Biochemist: The target is a stress-response A/B barrel domain-containing protein from Bacteroidota. The site sets a helix with exposed hydrophobic side chains beside a strand bearing acidic ones. How does a nanobody cover the greasy part while satisfying the polar groups next door?

The target sequence is: MPQNYFMVRHIVFLKYQGLLNQADQDEVVREVKSQLELLPAIIPGIDFFEVHHVLPIDGSSPDLVIVSEFADMDALKAYLFHPAHLAFVEWNKDKCPKIAAADSLI

The starting nanobody is: QLQLVESGGGLVQAGGSMRLSCAASGSPTIKAAGWHRQAPGKQRELVAAINSTATKYDDSVKGRFTISRDNTKNTVYLQMNSLKVEDTAVYYCARNDRDGDKTKNYWGQGTQVTVSS

Modelled complex:
């Protein structure tokens, strides 16, 4: 069967999970955003990549959202398993871990 | 379609210096940029990356290479000093550029750097 030639959108929500005061928490969130924003210059095969601060509606709102797009599932998998992405995940696990993710065709 | 043009490569003697440039067509805003290289028979590897708050260098070039950007010229540079024969490779520019409301990733076609002993 022919596969449709849609791109894949990968959306990830991150939330600070520590115990620091608000000012120090905000600095951790900014640092996480800055490190994420290097990845598109490091990892090939990313077609679109933005990281945004999430507006706080209530205490359950995430802190950051990653909106990214890839040519196909193979490109997304190459990103997910790229050494630079894996290093970020390990570095970030005690800072702003992923709380939700979604992948869709677009 | 936005295109990246690398320039500045060529032949240089070991111990010498060279500056690579990566310019973009149009007037995008540079969000992040990087230089990668691929030597014959090897995989492409990161050399340096930069965004507004951070830089990152491969250990093999740290102290010798400097990545920088000039937002007024929409250009990213790689200053390469104390060049070694093992720096011989095709150098590729990668950029995450915002053009209007869209942010996309672009790769250049590469520029050859050859370091002779």
């Amino acid at each position: 069967m022919p596969q449709n030639y849609f791109m894949v959108r990968h959306i990830v929500f991150l939330k600070y999970q520590g115990l620091l005061n608000q000012a120090d928490q905000d600095e951790v969130v900014r640092e996480v955003k800055s490190q994420l924003e290097l990845l598109p210059a490091i990892i090939p095969g990313i077609d679109f990549f933005e990281v945004h601060h999430v507006l706080p509606i209530d205490g359950s709102s995430p802190d950051l959202v990653i909106v990214s797009e890839f040519a196909d599932m193979d490109a997304l998998k190459a990103y997910l398993f790229h050494p630079a992405h894996l290093a970020f995940v390990e570095w970030n696990k005690d800072k702003c871990p992923k709380i939700a993710a979604a992948d869709s065709l677009i | 379609q936005l295109q990246l043009v690398e320039s500045g490569g060529g032949l240089v003697q070991a111990g010498g210096s060279m500056r690579l440039s990566c310019a973009a067509s149009g007037s995008p805003t540079i969000k992040a940029a990087g230089w990668h290289r691929q030597a014959p028979g090897k995989q492409r590897e990161l050399v340096a990356a930069i965004n507004s708050t951070a830089t990152k260098y491969d250990d093999s070039v740290k102290g010798r290479f400097t990545i920088s950007r000039d937002n007024t010229k929409n250009t990213v540079y790689l200053q390469m000093n104390s060049l070694k024969v093992e720096d011989t490779a095709v150098y590729y520019c990668a950029r995450n550029d915002r053009d209007g409301d869209k942010t996309k990733n672009y790769w250049g076609q590469g520029t050859q750097v050859t370091v002779s002993s």

Structural biologist: All the structures and outcomes here are computed rather than measured, so real binding may differ. Numbering runs sequentially along each chain, without an antibody scheme. At the start, the nanobody's His36, Leu46 and Ala49 surround target Ile42, and its Trp107 rests on target Pro44. CDR2 meets the helix, while CDR3 reaches the strand.

Biochemist: What does Asn105→Thr in CDR3 do?

Structural biologist: It is predicted to bind more tightly and becomes the parent sequence. Asn105 hydrogen-bonds to the backbone of target Pro40, whereas threonine bonds to that of Ile46 and pairs its main chain with target Asp47. Binder Thr103 also gains main-chain bonds to target Phe49 and Glu50. Threonine suits extended chains, so it may help align CDR3 with the strand.

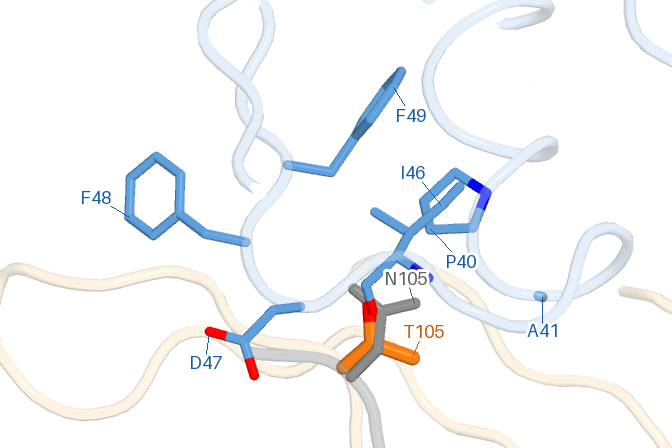
Asn105→Thr near target Pro40, Ile46 and Asp47, with the old side chain gray, the new one orange and target residues blue. The close-ups each come from a single predicted structure, whose polar contacts are dashed; a bond that most other predictions lack is treated as absent in the text.

Biochemist: And Asn51→Leu + Thr53→Arg + Asn96→Ser?

Structural biologist: The calculation strongly disfavors this mutant. In the parent sequence, Asn51 and Thr53 of CDR2 hydrogen-bond to target Ser34, and Asn96 of CDR3 lies against target Pro40. Leucine's side chain cannot hydrogen-bond, but the mutant has no reliable modelled complex to show which change matters.

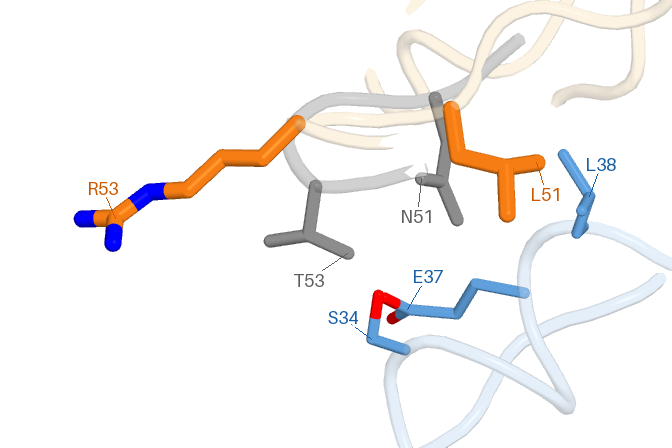
Asn51→Leu + Thr53→Arg overlaid on the parent pose, near target Ser34, Glu37 and Leu38.

Biochemist: How about Ile50→Trp + Lys102→Trp + Thr103→Lys + Thr105→Arg?

Structural biologist: Predicted binding is far weaker, and the nanobody's placement becomes uncertain. Ile50 in CDR2 only grazes target Leu38, but the three CDR3 residues line the target from Ile46 to Glu50. Larger side chains might disturb that close backbone pairing.

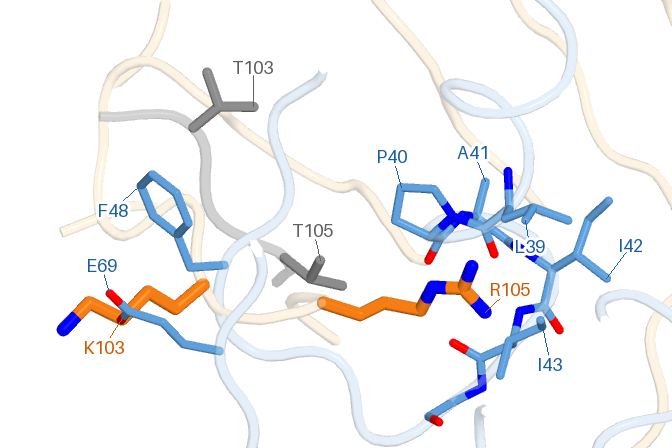
Thr105→Arg + Thr103→Lys overlaid on the parent pose, near target Pro40, Pro44, Phe48 and Glu69.

Biochemist: What happens with Thr103→Ser?

Structural biologist: It is favored by the calculation and carried forward. Serine keeps the main-chain bond to target Phe49, along with the hydrogen bonds and packing at target Glu50. The hydroxyl stays and only a methyl group goes; the unchanged contacts do not explain the gain.

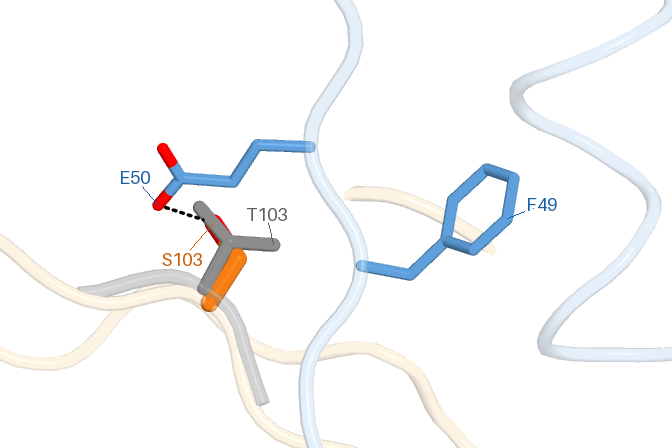
Thr103→Ser beside target Phe49 and Glu50.

Biochemist: And Thr53→Ser + Asp101→Lys + Ser103→Val?

Structural biologist: That mutant is predicted to bind much more weakly, with no trustworthy docking geometry. Serine at 53 retains a hydroxyl for target Ser34, and Asp101 of CDR3 only brushes target Glu50. Valine removes the hydroxyl that Ser103 offers Glu50, a plausible cost, though it is not isolated here.

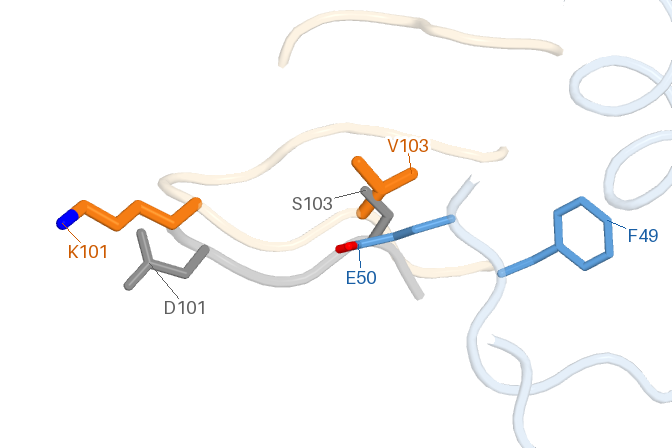
Ser103→Val + Asp101→Lys near target Phe49 and Glu50.

Biochemist: What about Ala32→Tyr + Ala33→Val + Ile50→Val + Lys102→Arg?

Structural biologist: It is heavily disfavored by the calculation, which settles on no convincing complex. The CDR1 alanines and Ile50 lightly touch the target helix, while Lys102 lies on target Phe48. Enlarging the alanines could crowd the helix, but the four mutations cannot be separated.

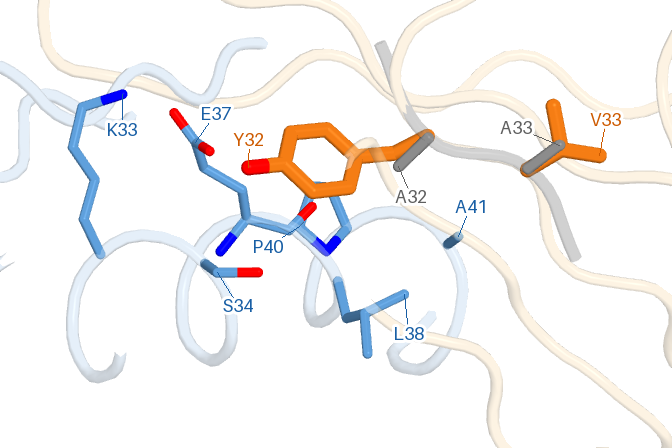
Ala32→Tyr + Ala33→Val overlaid on the parent pose, near target Glu37, Leu38 and Ala41.

Biochemist: What does Ser103→Ile do alone?

Structural biologist: It is predicted to bind far more weakly. Isoleucine still touches target Glu50, but the hydrogen bonds to Glu50 and Phe49 disappear, including those from the main chain. Since serine and threonine both support those bonds, this position seems to need a small side chain with a hydroxyl.

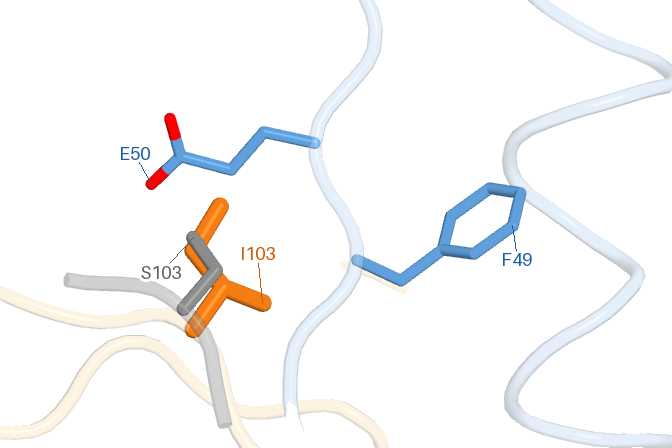
Ser103→Ile beside target Phe49 and Glu50.

Biochemist: And Ala33→Gly in CDR1?

Structural biologist: Predicted binding is essentially unchanged, so the parent sequence stays. Either residue makes only glancing contact with target Ala41, suggesting that the methyl group contributes little.

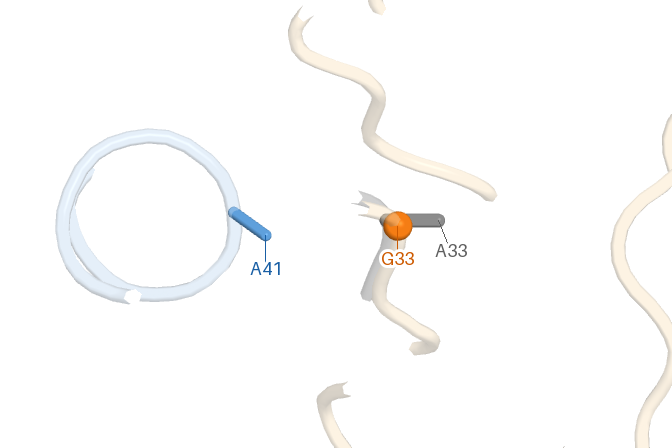
Ala33→Gly beside target Ala41.

Biochemist: How does Ala32→Phe + Gly34→Arg + Asn51→Val + Thr105→Ser fare?

Structural biologist: The calculation strongly disfavors it and cannot place it reliably. Two small CDR1 residues near target Ala41 become bulky, and position 51 loses the amide that bonds to target Ser34. Serine keeps a hydroxyl at 105, facing target Ile46. Crowding at the helix is one possible cause.

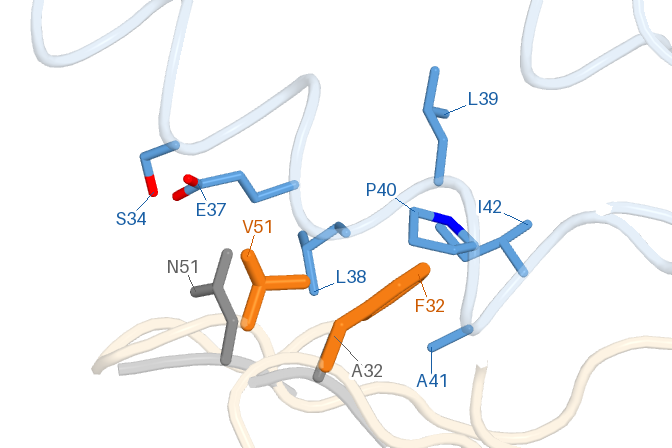
Asn51→Val + Ala32→Phe overlaid on the parent pose, near target Ser34, Glu37, Leu38 and Ala41.

Biochemist: And Ala32→Arg + Ala49→Val + Thr53→Val + Lys56→Val?

Structural biologist: Much weaker binding is predicted, without a well-defined complex. In the parent sequence, Ala49 of CDR2 sits against target Ile42, which Lys56 skims. Extra bulk at 32 or 49 may obstruct the helix, and valine at 53 lacks the hydroxyl for target Ser34. Any of these could contribute.

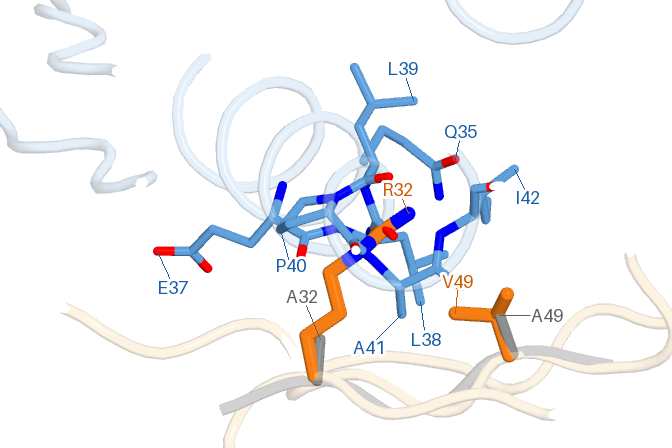
Ala32→Arg + Ala49→Val overlaid on the parent pose, near target Glu37, Leu38, Ala41 and Ile42.

Biochemist: What about Lys102→Val in CDR3?

Structural biologist: This mutant is predicted to bind more weakly. Lysine lies against target Phe48, which valine hardly reaches. Lysine's long hydrocarbon stem probably supplies useful contact with the ring, even though its tip is charged.

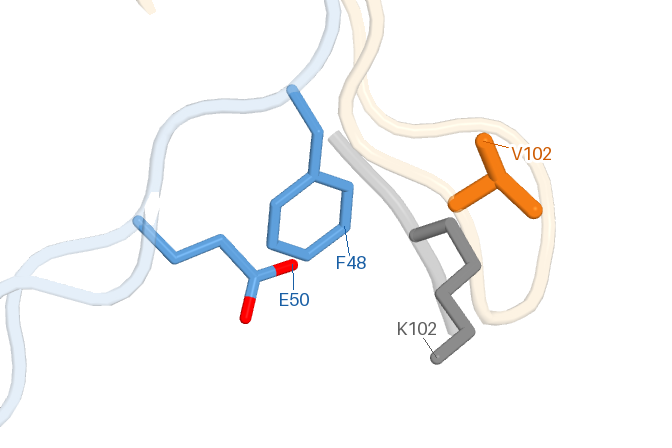
Lys102→Val near target Phe48 and Glu50.

Biochemist: And Asn51→Ser + Thr53→Asp + Lys102→Arg?

Structural biologist: The calculation favors it, making it the parent sequence. Ser51 keeps the bond to the backbone of target Ser34 and contacts Glu37 as well as Leu38. Asp53 gives up threonine's bond to Ser34, while binder Ala54 gains contact with Leu38. Arg102 stays on target Phe48 and adds a salt bridge to target Glu69, although it approaches the like charge of target Arg9. That bridge may help, but the gain belongs to the whole set.

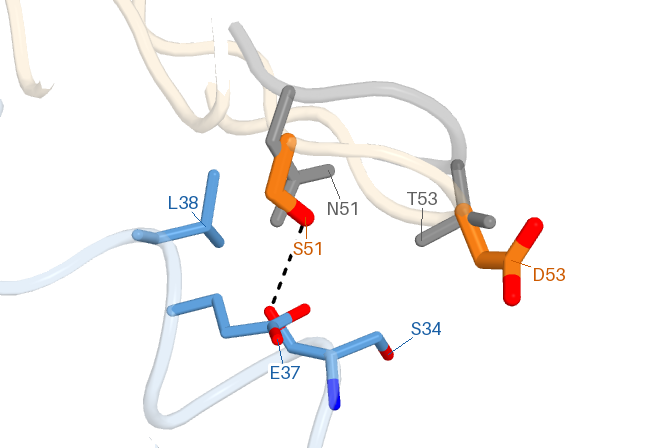
Asn51→Ser + Thr53→Asp near target Ser34, Glu37 and Leu38.

Biochemist: What does Ala32→Met do?

Structural biologist: It is predicted to bind much more weakly. Alanine only grazes the helix, whereas methionine presses against target Glu37 and Pro40. Meanwhile, binder Ser103 loses its main-chain bonds to target Phe49 and Glu50, and Thr105 loses its bond to target Ile46. Bulk here may lever CDR3 off the strand, which would also fit the disfavored mutants containing tyrosine, phenylalanine or arginine at 32.

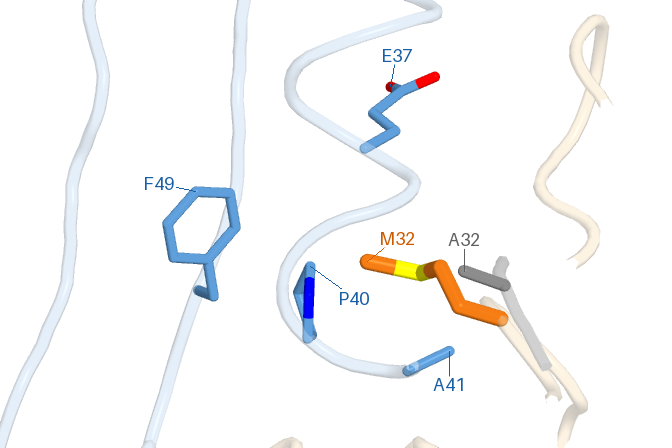
Ala32→Met near target Glu37, Pro40, Ala41 and Phe49.

Biochemist: How about Gly34→Met + Asp53→Glu + Ser103→Val + Thr105→Ile?

Structural biologist: It is strongly disfavored by the calculation, and no dependable arrangement emerges. Gly34 and Asp53 have only marginal contact with the helix, but Ser103 and Thr105 hydrogen-bond to target Glu50 and Ile46. Removing both hydroxyls is a likely burden, perhaps compounded by bulk at 34.

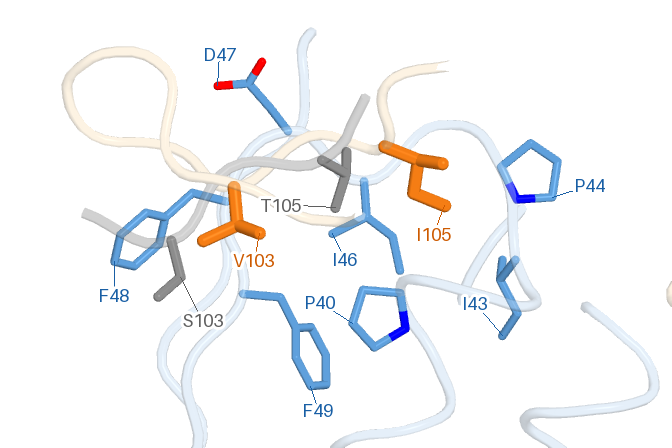
Ser103→Val + Thr105→Ile overlaid on the parent pose, near target Pro40, Ile46, Asp47 and Phe49.

Biochemist: And Lys56→Tyr in CDR2?

Structural biologist: The prediction is weaker binding. Lysine lightly touches target Leu38 and Ile42, while tyrosine finds no consistent contact despite those hydrophobic neighbors. So small a loss of contact does not fully explain the result.

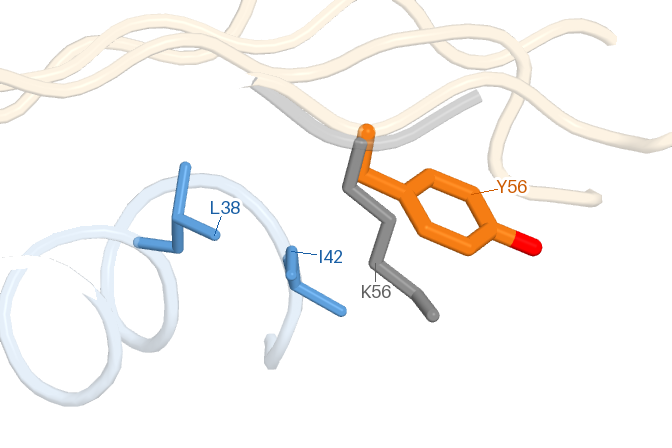
Lys56→Tyr near target Leu38 and Ile42.

Biochemist: What about Pro28→Ser + Lys31→Leu + Ala33→Gly + Asp101→Gly?

Structural biologist: It is predicted to bind more tightly, and all four mutations are kept. In CDR1, position 28 still has no stable contact, Leu31 newly brushes target Glu50, and Gly33 still grazes target Ala41. Gly101 removes a negative charge near Glu50, possibly easing repulsion. Binder Asn96 gains a bond to the backbone of target Phe49, while Ser103 and Thr105 lose their main-chain pairing with target Phe49 and Asp47. The loops may be resettling, but no single mutation can be credited.

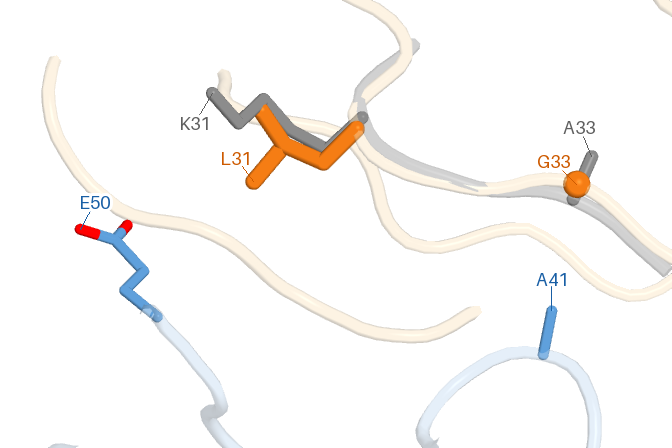
Lys31→Leu + Ala33→Gly near target Ala41 and Glu50.

Biochemist: And Asn96→Ile in CDR3?

Structural biologist: The calculation disfavors it. Isoleucine keeps contact with target Pro40 and adds Ala41, but loses the bond to the backbone of Phe49. Binder Ser52 also loses its bond to target Glu37. The added hydrophobic contact apparently fails to repay those polar losses.

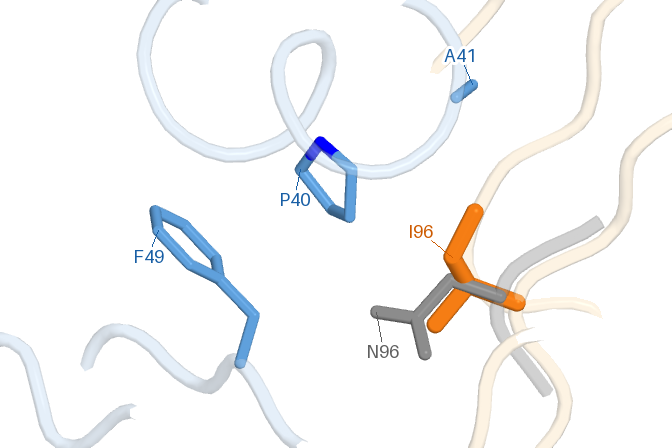
Asn96→Ile near target Pro40, Ala41 and Phe49.

Biochemist: Which sequence comes out best overall?

Structural biologist: The one carrying Pro28→Ser + Lys31→Leu + Ala33→Gly + Asn51→Ser + Thr53→Asp + Asp101→Gly + Lys102→Arg + Thr103→Ser + Asn105→Thr. It is predicted to bind far more tightly than the starting nanobody, with a confidently modelled interface.

Its sequence is: QLQLVESGGGLVQAGGSMRLSCAASGSSTILAGGWHRQAPGKQRELVAAISSDATKYDDSVKGRFTISRDNTKNTVYLQMNSLKVEDTAVYYCARNDRDGGRSKTYWGQGTQVTVSS

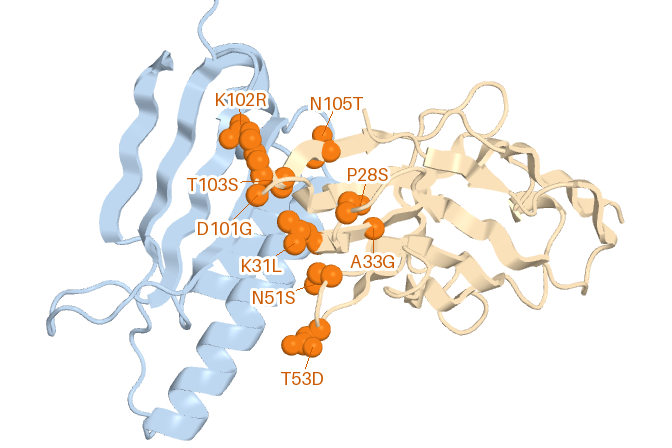
The whole final complex, with the target pale blue, the nanobody pale orange and side chains that differ from the start as orange spheres.

Biochemist: So what does this target want from a binder?

Structural biologist: The predictions favor close packing over the helix and hydrogen bonds along the strand. Binder His36, Leu46 and Ala49 cover target Ile42, and Trp107 covers target Pro44, though none is varied alone. Small CDR2 residues, Ser51, Ser52 and Ala54, fit against target Ser34, Glu37 and Leu38.

In CDR3, the calculation favors serine at 103 for target Phe49 and Glu50, threonine at 105 for the backbone of target Ile46, and asparagine at 96 for that of Phe49. A long, positive side chain at 102 reaches target Phe48 and, as arginine, Glu69. Binder Arg98 adds a salt bridge to target Glu50.

The predictions argue against bulk at binder position 32, valine at 102, tyrosine at 56, and hydrophobic replacements at 96 or 103. Extra packing at this site appears a poor trade when it costs the hydrogen bonds along the strand.